A protein surface that mixes charged side chains with exposed hydrocarbon poses a double problem: a partner has to cover the nonpolar groups without leaving buried charges and backbone polar groups unsatisfied. The site considered here, on an archaeal ASCH domain-containing protein, spread such a mixture over helices, strands and loops.

Target sequence: MKALSLKQPWADLIVQGKKIIETRKWRTNFRGEFYIHASKSFDKKNCESFGIKNPVTGALIGKVELVNVKEYKNKKEFDEDYRKHFAKNFVRYGYLLRNIKRINPVPYKGKLNFFEVKTKHLNSV

Starting antibody Fv: VH: QVQLVESGPGLVQPSQSLSITCTVSGFSIRNRELHWVRQSPGKGLEWLGVIMEYDIKRYNAAFISRLSITKDNSKSQVFFKMNSLQPNDTAVYYCDRRPTTSDQTGYWGQGTLVTVSA VL: DVLMTQSPLSLPVSLGDQASISCRSSQTLLFYAGFNFLEWYLQKPGQSPKLLIYKVSDRAYGVPDRFSGSGSGTDFTLKISRVEAEDLGVYYCFQPGSSPDTFGGGTKLEIK

The predicted pose of the binder on its target:
């Protein structure tokens, strides 16, 4: 199963169901379920703004489904979705997410972009 | 020509389920958010939930255990179901479509009164 | 949940007066992109609510320019520069930015 790494609080906002669009510069043809990975580094100021004092980091924290990729034509269209993506800077693509499932955190090393997770280690817990 | 019309049962017995249909004309519901709101004398206006493209849904946490929103894009209909009604669920129920960059008009249905007998 | 508090609860006016309605949120509605998601609705007697203002200050289609919205963060204001009889009713503020979406308790604009 694939995973995608995000800094906190953005990873937590996804597994809470608040963030339902992940914003990226590049489109993807990938569709299906993937792990949300909370990266080791985190955004302290934004964690405080969202009331997250001790964020989980360096771990898989949830699963979601990528159902489609939305293209934003301009900043105005992008900004209409602020309540869904929480992103400051205009980027072209939004990954639409559904079926959010929180999991008990599983320590795991993150990588850039979508990466594969070895599921045999996860099932032993 | 945009129109939203709620169609509901009027009267519901306590502990029963409520089903309301929002029938839409003048636009496609496929890629639009359709929201549900109710209004009661005791609680005013309450947002209940939304259904979006790909059946992506968000529910008010206070209702999530008993609320289901679905749709049929081909029929231009959005379906609201709420279980375990009690007298304090008596309200006017609305479906609404909010403005976007391409369409700066918000549209509400006229609402349907649902009374839960005491 | 974001609590939306309106004041005053009732605002008696004479036709032609300026009216000002306040809305305060329990949390900031300012997003890190500099937008606030704050809307204003008018509900006339016997009607469904009608959107007047979205994104704090953007008038919905067909809304007269005597309506203006302002504010940021937690404090928001709707102003009506010259009240007309058709403006009477109950005004609601609303935040669609943080789930659950929440309404204010309403402000009744009425003739004194």

Binder residues are marked HC (heavy chain) or LC (light chain) and numbered sequentially along each chain; unmarked residues belong to the target. All structures and changes in binding were predicted computationally, and none was confirmed by measurement.

In the starting model, HC Met52, HC Tyr54 and HC Ile56 together covered Ile20 and the strand residues Val67, Asn68 and Leu96. HC Glu33 and HC Thr101 met charged helical residues, while LC aromatic rings lay against Asp79, Tyr82, Ala87 and Lys88.

In trial 1, HC H35W with LC Y32W was expected to leave the strength of the complex about unchanged. HC Trp35 rested against Arg83, which the histidine had only grazed, and LC Trp32 reached Trp10, Asn46, Phe50 and Phe86 while keeping Lys88. The pose shifted, however, and packing on Lys76 and Asp79 was lost, perhaps offsetting the gains. The starting Fv remained the working design.

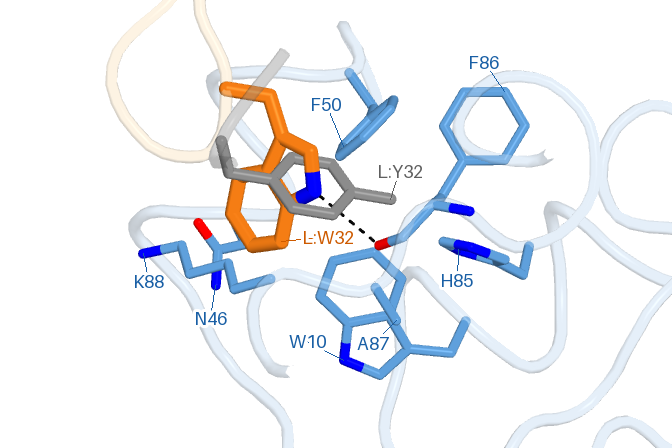
LC Y32W near Trp10, Phe50, Phe86 and Lys88, with the old side chain gray, the new one orange and target residues blue. Each close-up shows one of several predicted models, with close polar atoms joined by dashes; the discussion ignores those that don't recur across predictions.

Trial 2 paired HC E33D with LC L29F and was predicted to outperform the working design. HC Glu33 had formed salt bridges with Arg83 and Lys84; the shorter aspartate kept only the latter. LC position 29 made no persistent contact before or after. The contacts did not explain the gain, and neither substitution could be credited alone. Both were carried forward.

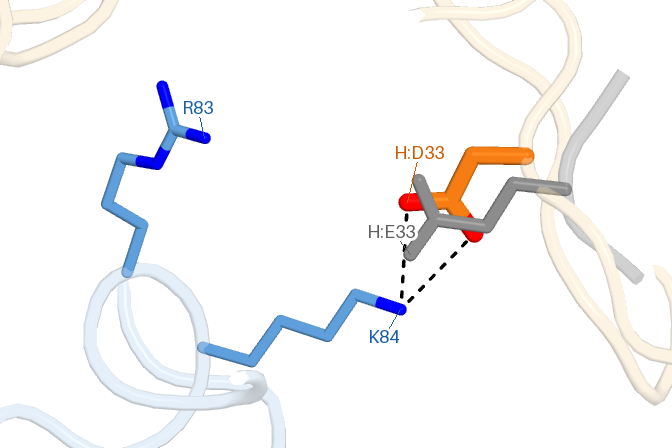
HC E33D beside Arg83 and Lys84.

The computed consequence of HC I56W and HC S102L, in trial 3, was greatly weakened binding. HC Ile56 had fitted against Ile20, Leu96, Leu97 and Arg98, whereas tryptophan missed both leucines. Nearby, HC Glu53 lost a salt bridge to Lys70, suggesting that the broad indole disturbed the loop. HC Leu102 found no lasting partner.

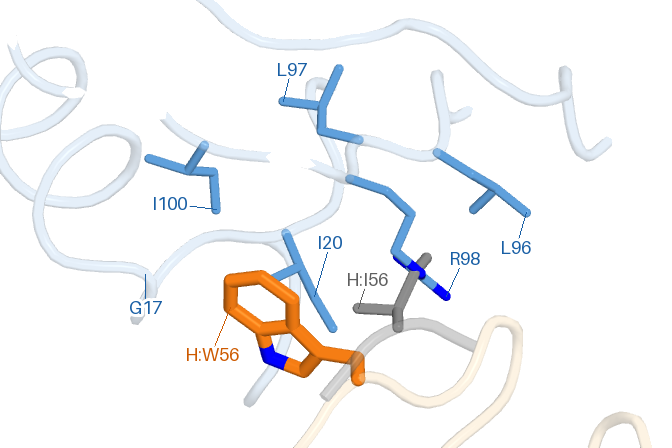
HC I56W among Ile20, Leu96, Leu97 and Arg98.

In trial 4, HC Y54F, HC I56S and LC A33L yielded a far looser predicted binder. HC Phe54 preserved the ring's packing but lacked the tyrosine's hydrogen bond to Asn68 and its backbone hydrogen bond to Arg98. HC Ser56 scarcely reached Ile20 and Leu97, and LC Leu33 took over Lys88 from LC Tyr32. Both the polar and the nonpolar losses probably mattered.

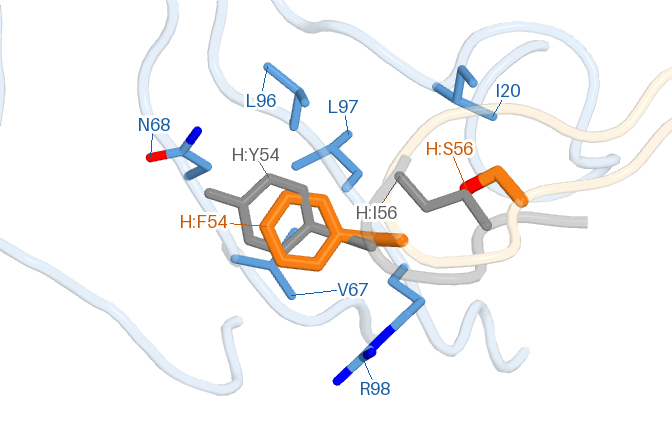
HC Y54F and HC I56S facing Ile20, Asn68, Leu96 and Arg98.

Trial 5, HC Y54L with HC I56Y, was expected to weaken the complex severely. HC Leu54 touched Leu96 and Arg98 but gave up Val67, Asn68 and the hydrogen bonds. HC Tyr56, like tryptophan before it, lost Leu96 and Leu97. The binder shifted and HC Met52 left Ile20, so the aromatic and branched side chains did not appear interchangeable.

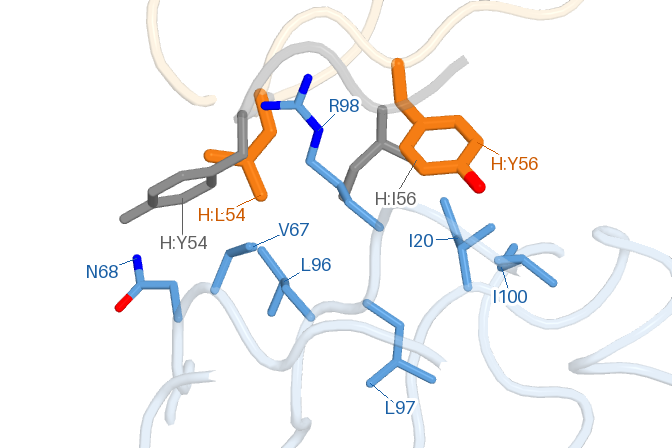
HC Y54L and HC I56Y near Ile20, Val67, Asn68, Leu96 and Arg98.

Trial 6 combined HC I56S, HC S102Q and LC A33L, and underperformed the working design in the prediction. HC Gln102 gained a hydrogen bond to Glu77, and LC Leu33 lay against Tyr82 and Lys88. These additions apparently could not repay the packing surrendered by the small HC Ser56 and the loss of the Lys70 salt bridge.

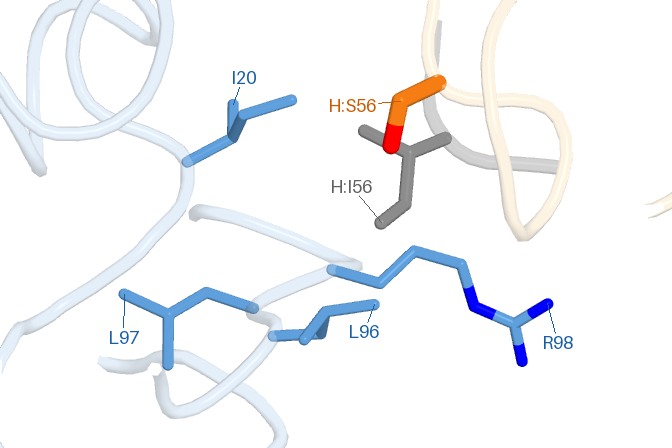
HC I56S opposite Ile20, Leu96, Leu97 and Arg98.

For HC Y54N, HC T101L and LC F37Y, in trial 7, the modelled consequence was weakened binding. HC Asn54 kept Leu96 and hydrogen-bonded to the Leu97 backbone, but no longer covered Val67 or Asn68. LC Tyr37 lost the phenylalanine's hold on Tyr82 and Arg83. The missing aromatic contacts may have outweighed the new packing of HC Leu101 on Lys76, Glu77 and Glu80.

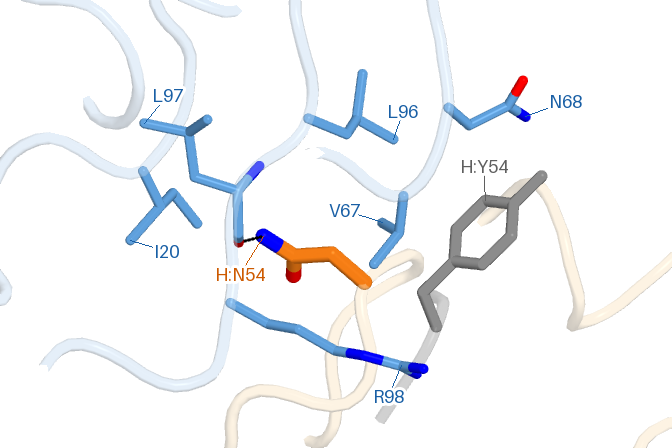
HC Y54N beside Val67, Asn68, Leu96 and Leu97.

Applied in trial 8, HC D33E, HC R58H and HC T101S gave a much looser binder by computation. The restored glutamate still paired with Lys84, HC Ser101 kept the backbone hydrogen bond to Glu80, and HC His58 gained a hydrogen bond to the Gly17 backbone. The Lys70 salt bridge disappeared, but the contacts offered little reason for so large a decline.

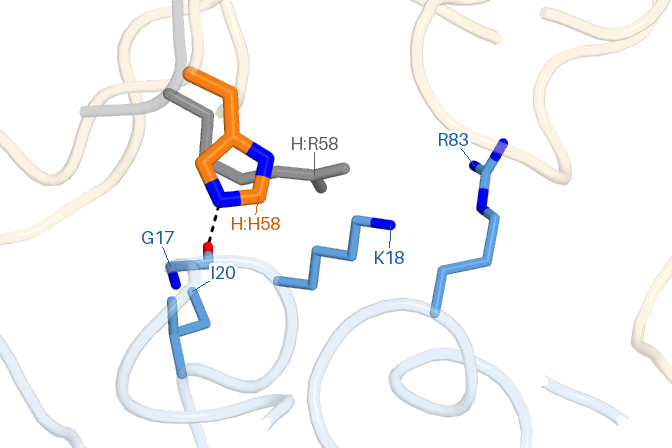
HC R58H near Gly17, Lys18, Ile20 and Arg83.

In trial 9, HC D33W, HC Y54W and HC R58W were expected to weaken the complex greatly. The variant could not be placed reliably on the target, so its contacts were unknown. Removing the carboxylate that had paired with Lys84 and crowding the interface with indoles were both plausible causes.

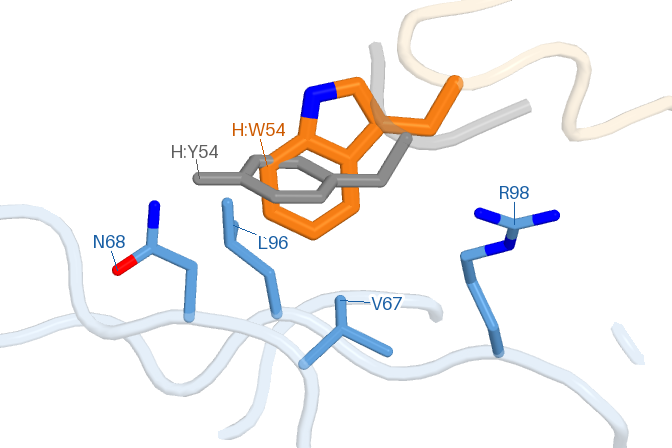
HC Y54W with Val67, Asn68, Leu96 and Arg98.

The substitutions of trial 10, HC D33W, HC R58S and LC Y32E, fell far below the working design in predicted binding. Again no trustworthy pose emerged. The acidic partner of Lys84 was gone, as was the LC ring that had lain on Tyr82 and Lys88, but the individual effects could not be separated.

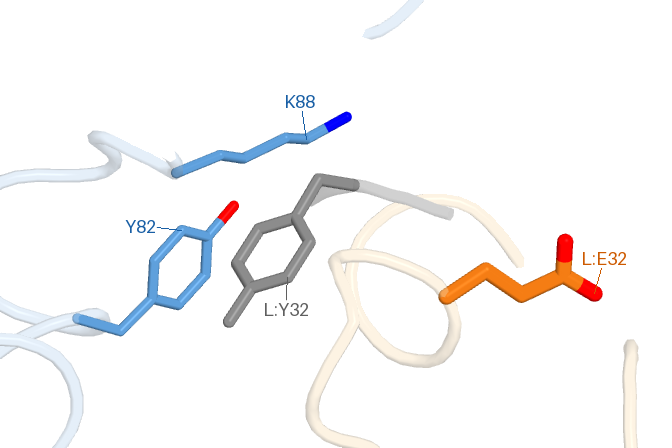
LC Y32E near Tyr82 and Lys88, with the variant superimposed on the earlier design's pose.

The predicted consequence of HC E53Q, LC F31H and LC Y32F, in trial 11, was weaker binding. LC Phe32 retained the tyrosine's contacts, and LC His31 merely brushed Tyr82. Neutral HC Gln53 lost the Lys70 salt bridge and most of its contact with Leu96, a possible source of the decline.

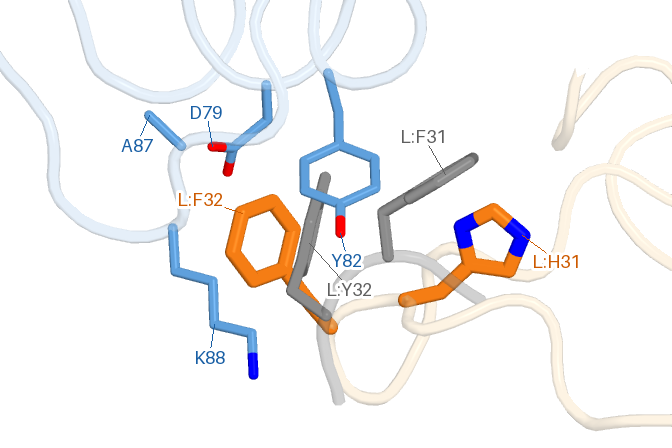
LC Y32F and LC F31H near Tyr82 and Lys88, with the old binder superimposed on the new pose.

In trial 12, HC M52W and LC Y32L yielded a looser modelled binder. HC Trp52 touched Ile20 and Lys84 as methionine had, while LC Leu32 let go of Tyr82 and Lys88. Reduced coverage of that patch may have been responsible, although a cost from the bulkier tryptophan could not be excluded.

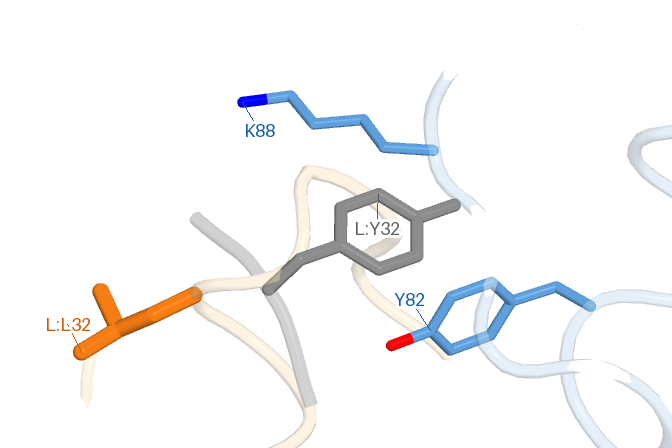
LC Y32L beside Tyr82 and Lys88.

Trial 13 introduced HC R58Q, LC A33L and LC S98V, which were expected to strengthen the complex. HC Arg58 had hovered near Gly17, Lys18 and Arg83; glutamine hydrogen-bonded to the backbone of Gly17 and Lys18. A neutral amide plausibly suited these basic surroundings better than another cation. LC Leu33 added packing on Tyr82, though it had also appeared in unsuccessful variants, and LC Val98 made no stable contact. The Lys70 salt bridge was lost here too, so it appeared dispensable. The gain belonged to the set, and all three substitutions entered the working design.

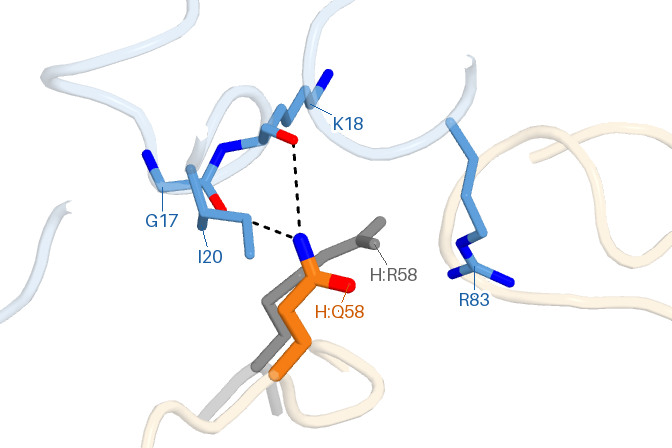
HC R58Q near Gly17, Lys18, Ile20 and Arg83.

Trial 14 applied HC Y54F and HC I56S to this new working design and was predicted to underperform it by a wide margin. HC Phe54 lost Val67 and the hydrogen bond to Asn68. HC Ser56 bonded to the Leu97 backbone but abandoned the packing on Ile20, Leu96 and Arg98, apparently a poor exchange even with the Lys70 salt bridge restored.

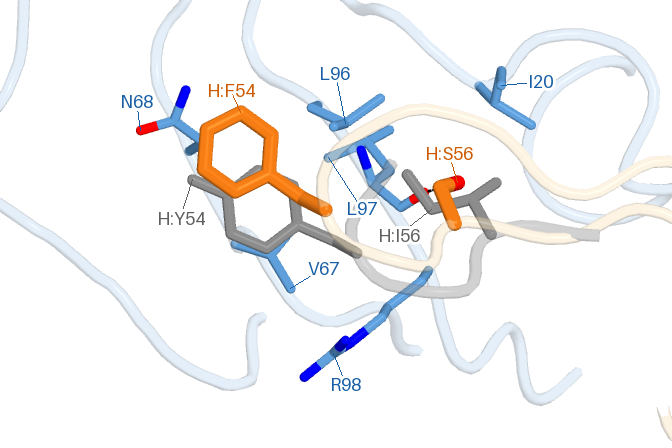
HC Y54F and HC I56S facing Ile20, Val67, Asn68, Leu96 and Leu97.

The best design was therefore that of trial 13, carrying HC E33D, HC R58Q, LC L29F, LC A33L and LC S98V. Its interface was modelled with confidence, and its predicted binding was far better than that of the starting Fv.

Final sequence: VH: QVQLVESGPGLVQPSQSLSITCTVSGFSIRNRDLHWVRQSPGKGLEWLGVIMEYDIKQYNAAFISRLSITKDNSKSQVFFKMNSLQPNDTAVYYCDRRPTTSDQTGYWGQGTLVTVSA VL: DVLMTQSPLSLPVSLGDQASISCRSSQTFLFYLGFNFLEWYLQKPGQSPKLLIYKVSDRAYGVPDRFSGSGSGTDFTLKISRVEAEDLGVYYCFQPGVSPDTFGGGTKLEIK

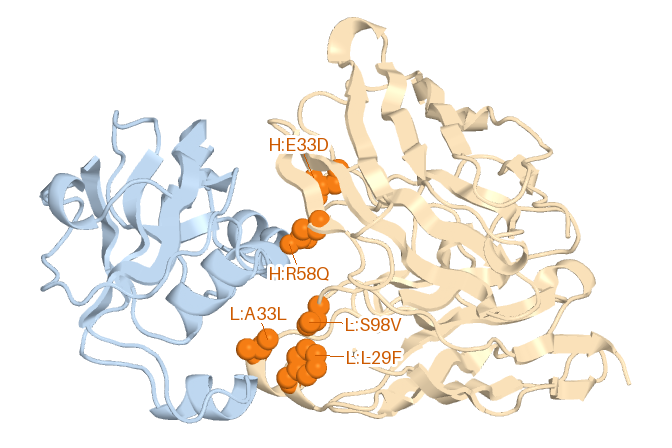
The whole final complex, with the target pale blue, the binder pale orange and side chains that differ from the start as orange spheres.

The predictions favored a binder that covered Ile20 and the neighboring strands with tyrosine at HC 54, supplying a ring and a hydrogen bond to Asn68, and with compact, branched isoleucine at HC 56. Every variant that replaced either fared worse, although always alongside other substitutions. Around this core, the favored arrangement offered aspartate at HC 33 to Lys84, a neutral amide at HC 58 to the Gly17 and Lys18 backbone, HC Thr101 to Glu80, LC Asp101 to Arg83, and nonpolar side chains at LC 33, 35 and 37 to Tyr82. The predictions discouraged serine or aromatic rings at HC 56, combinations placing tryptophan at HC 33, and new peripheral contacts bought at the expense of the packing around Leu96.